# Minibinder variants against a Sigma-70 family sigma factor

The target is a Sigma-70 family RNA polymerase sigma factor from Eubacteriales.

Target sequence: MKQERVIAILDFYRDIDKTVTMNERVIRNLEDQYYSTLGAVNSDGMPHGKGGVSNPVERVVLNIPQSVSDTIANMRRENEKLTAIKGEILSELNALNYREKAVIYGFYIDGLQWERLSQRVNYSPRQCRNIRNIALERLAKRFEQNKRISHYVFPEK

Starting binder sequence: SNLSPDQKAGIAIIVNAFVELYKEEKDPKDTEMLLKRGFSGVLSPDEYRAASDQLKKAIKELQ

A model of the two together, with the target as the first chain:
């Protein structure tokens, strides 16, 4: 696997949690438009028991257009795929030794500049670059051998 | 005008959900990219074009 592709996979890995969160927010926004609750009756100022009666506040599923329900299902499925590929990449990152992990995470995941990374890990900037190069070579072999990673179609940014 | 009333209603709802995301995140490229990812193979080309156009207009009005 070429080094450029290894770096692209690391950039994608860095952004997975944000993508999952954004998809969850869209799903919530779609669902909130379709679920009506009997809480509108309770907004008349009439009391309802939150301990027992609030459980009977039923969500009424409105007539959902098929395109909306298909969208919710597709975004949930996308989040499942993202979570699965995150786990595969994490497994390969965990195979790196302590120094390799610290440098790769600091530079590619946390986005630290070489001087800041050097201070965090207590290596010279040159040592950090050397460790990064070794780690990228190791990841190139590991990602190529992991078919779940090497065959995954990563979205364009 | 190739869209049924149900299709138009679904598009408006989908666009509104992504507009709410844009208000939270303030990045129109990320929001549009999520629309493309989330609807590949789900929306017809006409539905996707309508959703994309409406989203772009709504985001421009918020800027």
């Amino acid at each position: 696997m070429k080094q450029e592709r290894v770096i692209a996979i690391l950039d994608f890995y860095r952004d997975i949690d944000k993508t999952v969160t954004m998809n969850e927010r869209v799903i919530r926004n779609l669902e909130d438009q379709y679920y009506s609750t009997l809480g509108a009756v309770n907004s008349d100022g009439m009391p309802h028991g939150k301990g027992g009666v609030s459980n009977p506040v039923e969500r009424v599923v409105l007539n959902i257009p098929q395109s909306v329900s298909d969208t919710i299902a597709n975004m949930r499925r996308e989040n499942e795929k993202l979570t699965a590929i995150k786990g595969e990449i994490l497994s390969e990152l965990n195979a790196l030794n302590y120094r390799e992990k610290a440098v790769i995470y600091g530079f590619y995941i946390d986005g630290l500049q070489w001087e800041r990374l050097s201070q965090r890990v207590n290596y010279s900037p040159r040592q950090c670059r050397n460790i990064r190069n070794i780690a990228l070579e190791r990841l190139a072999k590991r990602f190529e051998q992991n078919k779940r990673i090497s065959h995954y179609v990563f979205p364009e940014k | 005008s190739n869209l049924s009333p149900d299709q138009k209603a679904g598009i408006a709802i989908i666009v509104n959900a992504f507009v709410e995301l844009y208000k939270e995140e303030k990045d129109p490229k990320d929001t549009e990219m999520l629309l493309k990812r989330g609807f590949s193979g789900v929306l017809s080309p006409d539905e996707y074009r309508a959703a994309s156009d409406q989203l772009k207009k709504a985001i421009k009005e918020l800027q």

All structures and binding changes described here are computed predictions, not laboratory measurements.

1. What happens with tryptophan in place of the binder's Phe18, which rests against target Val26 from helix 1? Computed binding goes down relative to the starting design. No reliable pose emerges, so crowding by the larger ring is only a possible reason.

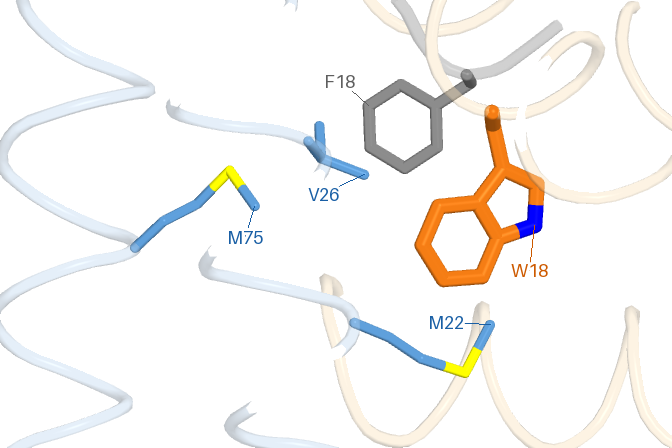
Tryptophan (orange) in place of Phe18 (gray), with target Met22, Val26 and Met75 (blue). Throughout, dashed lines are the polar contacts of just the one model drawn; the text follows the consensus of the predictions, so the two can differ.

2. In helix 2, binder Leu34 touches target Met22; how does aspartate fare in its place? Predicted affinity falls. The binder cannot be placed with confidence, perhaps because a charged carboxylate is a poor partner for nonpolar methionine.

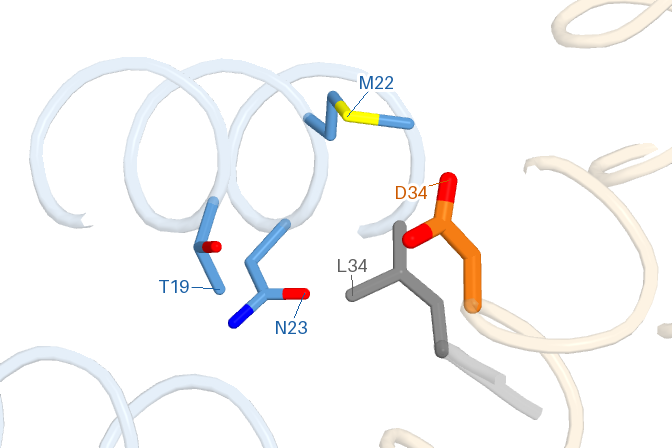
Aspartate in place of Leu34, with target Thr19, Met22 and Asn23.

3. What about leucine in place of Arg37, a helix 2 residue lying against target Pro155? Computed binding is about level, and the starting design stays. Leucine also meets Pro155, and its backbone hydrogen-bonds to target Asn74, suggesting that the charge is dispensable.

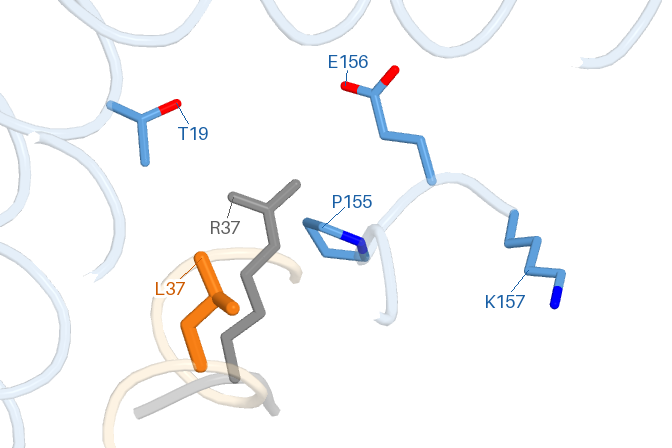
Leucine in place of Arg37, with target Thr19, Pro155, Glu156 and Lys157.

4. Met33, in binder helix 2, has no consistent target partner; what does tyrosine do in its place? Predicted affinity is essentially unchanged, so methionine remains. The ring reaches target Pro155 and Lys157, and binder Asp30 forms a salt bridge with that lysine, but these contacts apparently add little.

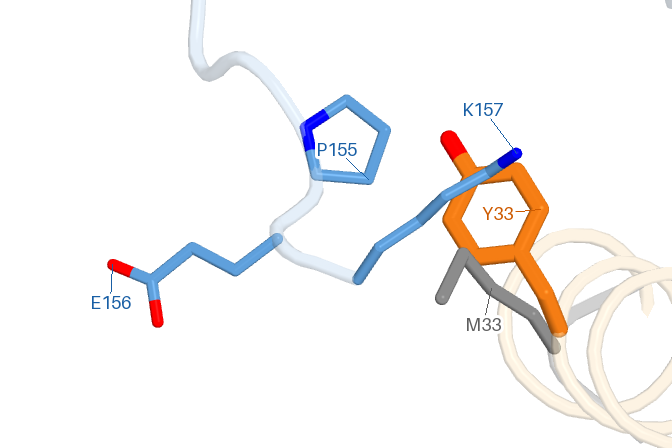
Tyrosine in place of Met33, with target Pro155, Glu156 and Lys157.

5. How does arginine do in place of Glu20, which grazes target Asn29 from helix 1? It outperforms the start in silico, and this design becomes the current lead. Arginine settles against Asn29, while binder Asp6 meets target Pro65. The longer side chain probably reaches the target helix more easily.

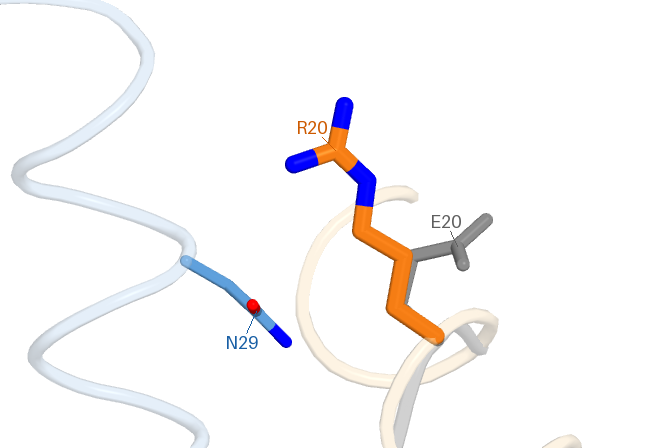
Arginine in place of Glu20, with target Asn29.

6. What follows from threonine in place of Lys36, a helix 2 residue just brushing target Glu156? Computed binding goes down. Threonine touches target Lys157, and binder Asp6 gains hydrogen bonds to target Gln66 and Ser67. However, binder Ala17 and Gly38 lose backbone hydrogen bonds to target Asn29 and Asn74, and binder Arg37 leaves target Pro155. Threonine's branched side chain may unsettle the helix.

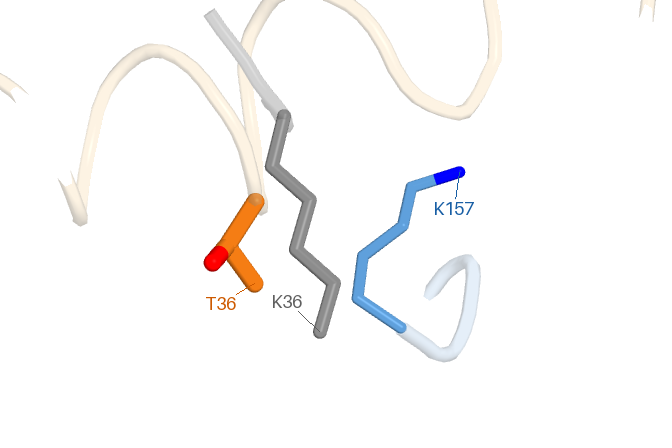
Threonine in place of Lys36, with target Lys157 and the old binder overlaid on the new pose.

7. Asp30, in binder helix 2, forms a salt bridge with target Lys18 and touches target Met22; what does lysine bring in its place? Predicted affinity rises, and the substitution joins the current lead. Lysine keeps the Met22 contact, pairs with target Asp15 and hydrogen-bonds to target Thr19, plausibly a better polar arrangement. Elsewhere, binder Phe18 gains target Met75, while binder Asp6 leaves target Pro65.

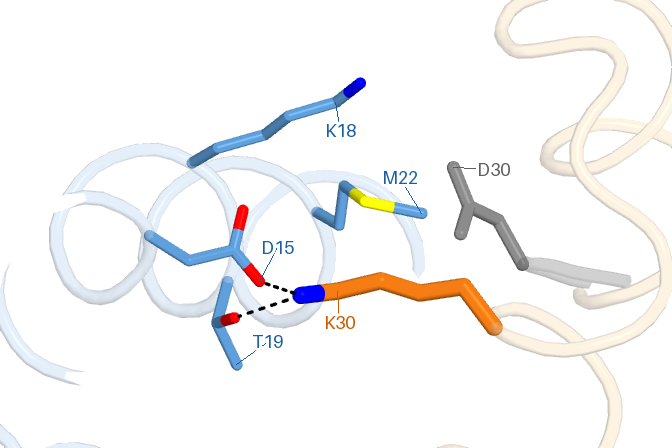
Lysine in place of Asp30, with target Asp15, Lys18, Thr19 and Met22.

8. What is the effect of methionine in place of binder Arg20, which lies against target Asn29? Computed binding goes down sharply. Methionine finds no lasting partner and the binder shifts, its Ile13 and Ile14 losing contacts with target Gln33, Val68 and Ser67. Arginine's polar, charged tip may help position helix 1.

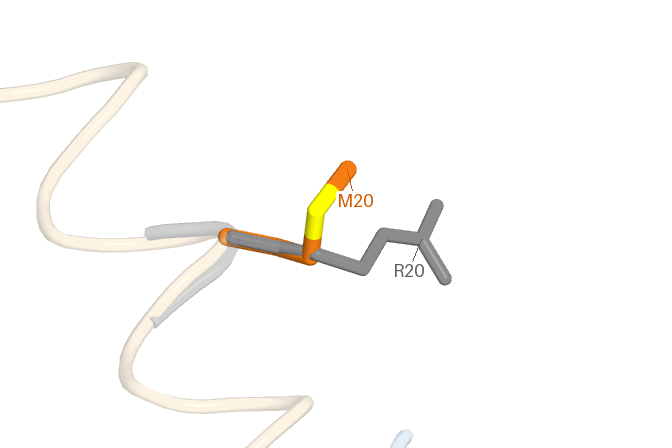
Methionine in place of Arg20, with the old binder overlaid on the new pose.

9. Leu21, in binder helix 1, nestles among target Met22, Arg25 and Val26; how does asparagine fare in its place? Predicted affinity falls steeply. No dependable pose results, possibly because a polar amide suits this largely nonpolar patch poorly.

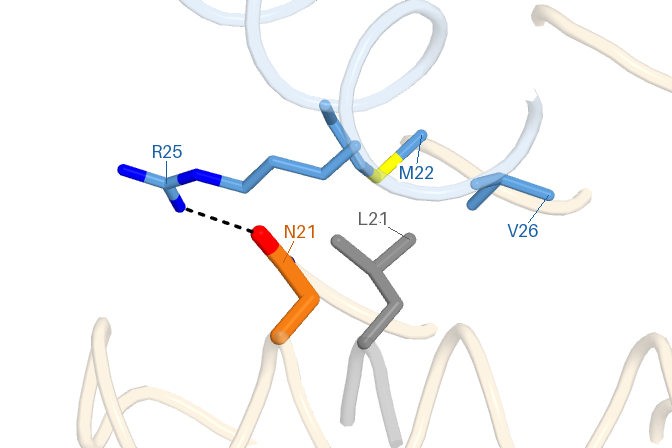
Asparagine in place of Leu21, with target Met22, Arg25 and Val26.

10. And valine in place of Leu21, facing those same target residues? It underperforms the current lead in silico by a wide margin. Valine touches all three, so the contacts alone do not explain this. It may fill the space less fully or favor a helix less than leucine does.

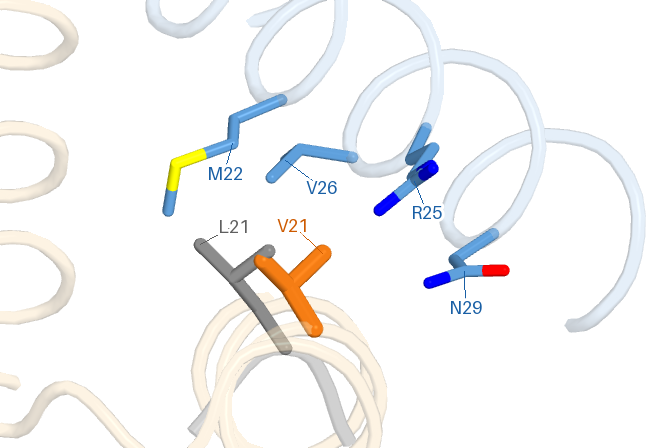
Valine in place of Leu21, with target Met22, Arg25, Val26 and Asn29.

11. What comes of arginine in place of binder Met33, which now skims target Glu156? Computed binding goes far down. Arginine only grazes target Asp15, the binder moves, and its Ile13 and Asn16 lose hydrogen bonds to target Gln33. Binder Lys30 ends up near target Lys18, so repulsion between positive charges may contribute.

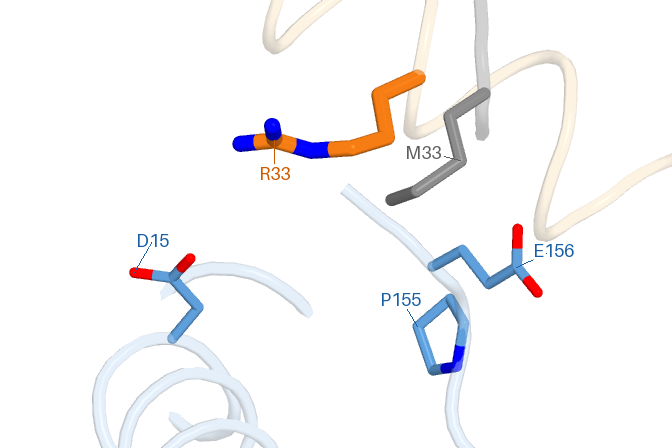
Arginine in place of Met33, with target Asp15, Pro155 and Glu156.

12. Binder Phe18 now contacts target Val26 and Met75; what does tyrosine do in its place? Predicted affinity falls. Tyrosine retains Val26 but loses Met75. Together with the tryptophan trial, this suggests that the site prefers a ring without extra bulk or polarity.

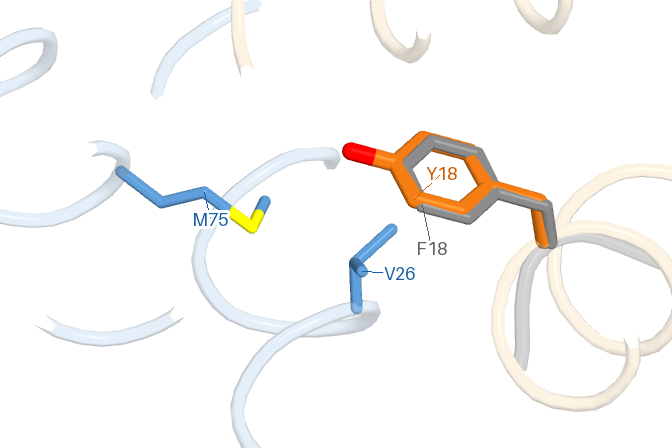
Tyrosine in place of Phe18, with target Val26 and Met75.

13. How does tyrosine fare in place of binder Lys30, which engages target Asp15, Thr19 and Met22? Computed binding holds about steady, and lysine stays. Tyrosine gives up the salt bridge but hydrogen-bonds to Thr19 and leans on target Lys18 and Met22. Reaching Thr19 may therefore matter more than carrying a positive charge.

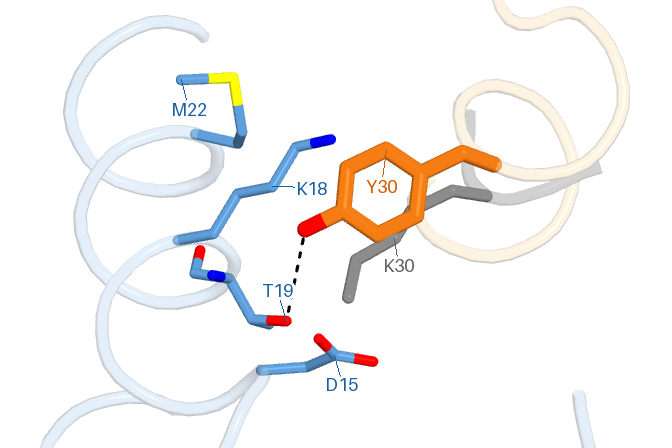
Tyrosine in place of Lys30, with target Asp15, Lys18, Thr19 and Met22.

14. Asn16, in binder helix 1, touches and hydrogen-bonds to target Gln33; what happens with tyrosine in its place? The variant greatly underperforms in silico. Tyrosine still meets Gln33, but without the hydrogen bond, and its bulky ring may suit this polar spot less than a small amide does.

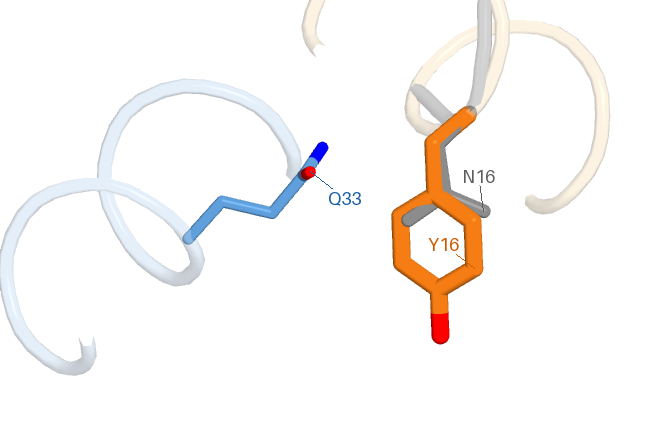
Tyrosine in place of Asn16, with target Gln33.

15. What about valine in place of Phe39, which sits against target Thr71 from helix 2? Predicted affinity rises greatly, and valine enters the current lead. It only brushes target Thr71 and Asn74, but binder Ser40 gains a backbone hydrogen bond to Asn74, and binder Val42 reaches target Ser67. Removing the ring probably lets the neighboring loop settle closer.

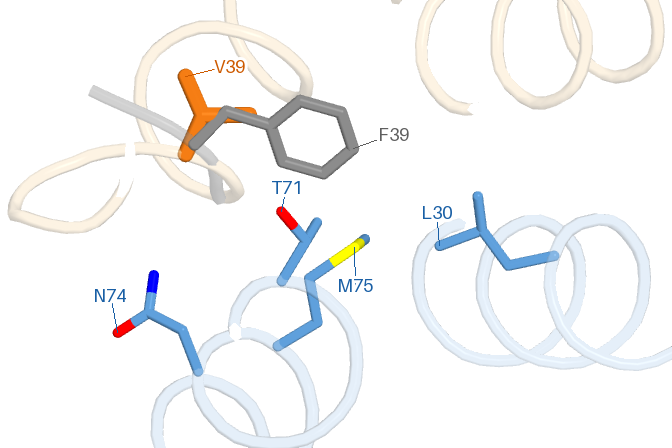
Valine in place of Phe39, with target Leu30, Thr71, Asn74 and Met75.

16. Ala17, in binder helix 1, contacts target Asn29 and Leu30, with a backbone hydrogen bond to the former; how does tyrosine do in its place? Computed binding goes down steeply. The prediction yields no trustworthy pose, likely because the helices approach too closely here to admit a ring.

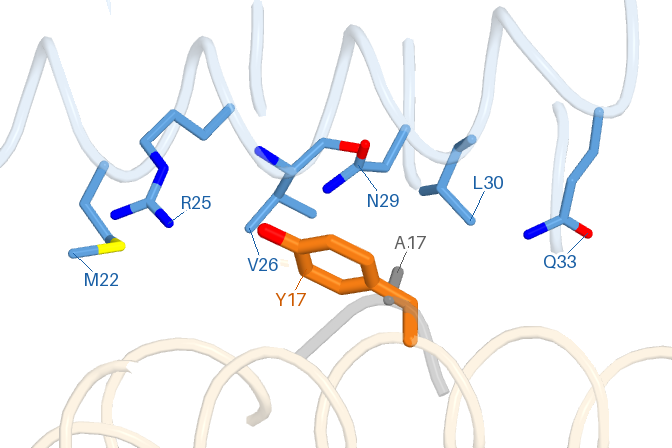
Tyrosine in place of Ala17, with target residues including Val26, Asn29 and Leu30.

17. What results from tyrosine in place of Glu24, a helix 1 residue salt-bridged to target Arg25? Predicted affinity hardly moves, and glutamate is retained. Tyrosine lies along Arg25 and hydrogen-bonds to it, which seems to compensate for the lost charge pair.

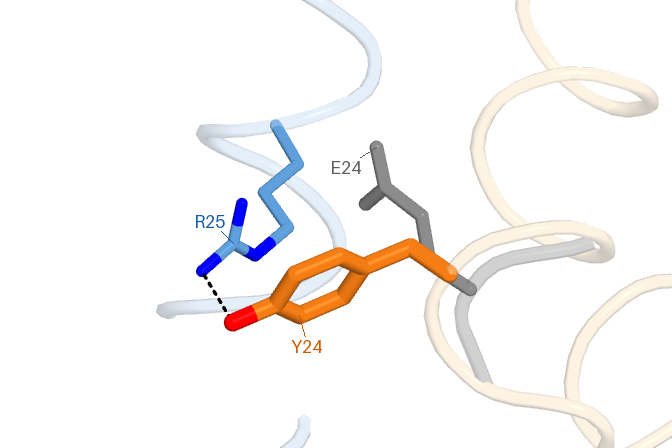
Tyrosine in place of Glu24, with target Arg25.

18. Val42, in a binder loop, touches target Ser67, Asp70, Thr71 and Asn74; what does asparagine do in its place? It roughly matches the current lead in silico and is not adopted. Asparagine keeps only Asp70, hydrogen-bonding to its backbone, and binder Ser40 loses its bond to Asn74. Gains elsewhere, including binder Ile14 against target Val68, may offset the losses.

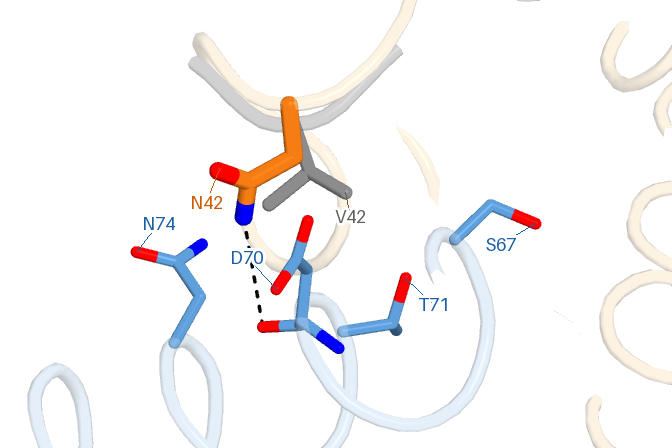
Asparagine in place of Val42, with target Ser67, Asp70, Thr71 and Asn74.

The best design overall comes from trial 15 and carries arginine in place of Glu20, lysine in place of Asp30 and valine in place of Phe39. It far outperforms the start in silico, and its interface is predicted with confidence.

Final binder sequence: SNLSPDQKAGIAIIVNAFVRLYKEEKDPKKTEMLLKRGVSGVLSPDEYRAASDQLKKAIKELQ

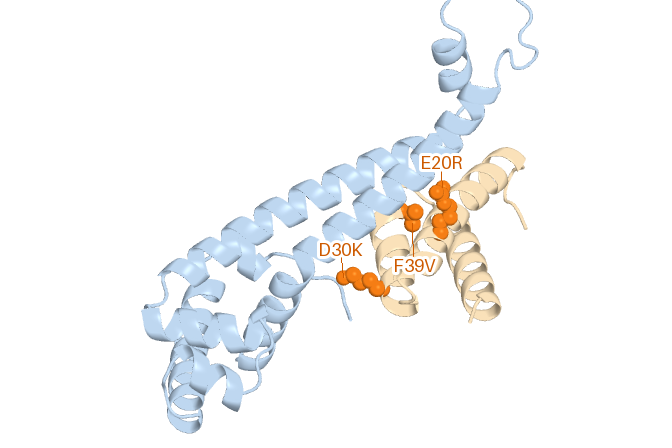
The final complex, with the target pale blue, the binder pale orange and the substituted side chains as orange spheres.

Against this target, the predictions favor a closely fitted nonpolar core: binder Ala17, Phe18, Leu21 and Leu34 covering target Met22, Val26, Leu30 and Met75. They also favor valine over phenylalanine at binder position 39, where nearby backbone groups hydrogen-bond to target Asn74.

Around that core, the preferred side chains are polar. Binder position 16 suits a small amide beside target Gln33, and position 30 a long side chain that hydrogen-bonds to target Thr19. Binder position 20 suits arginine, which in the final model hydrogen-bonds to target Asn29 and pairs with target Asp32. Binder positions 24, 37 and 42 each tolerate the one alternative tried.

In the binder, the predictions argue against larger rings at 18, tyrosine at 16 or 17, shorter or polar replacements for the leucines at 21 and 34, methionine at 20, arginine at 33 and threonine at 36.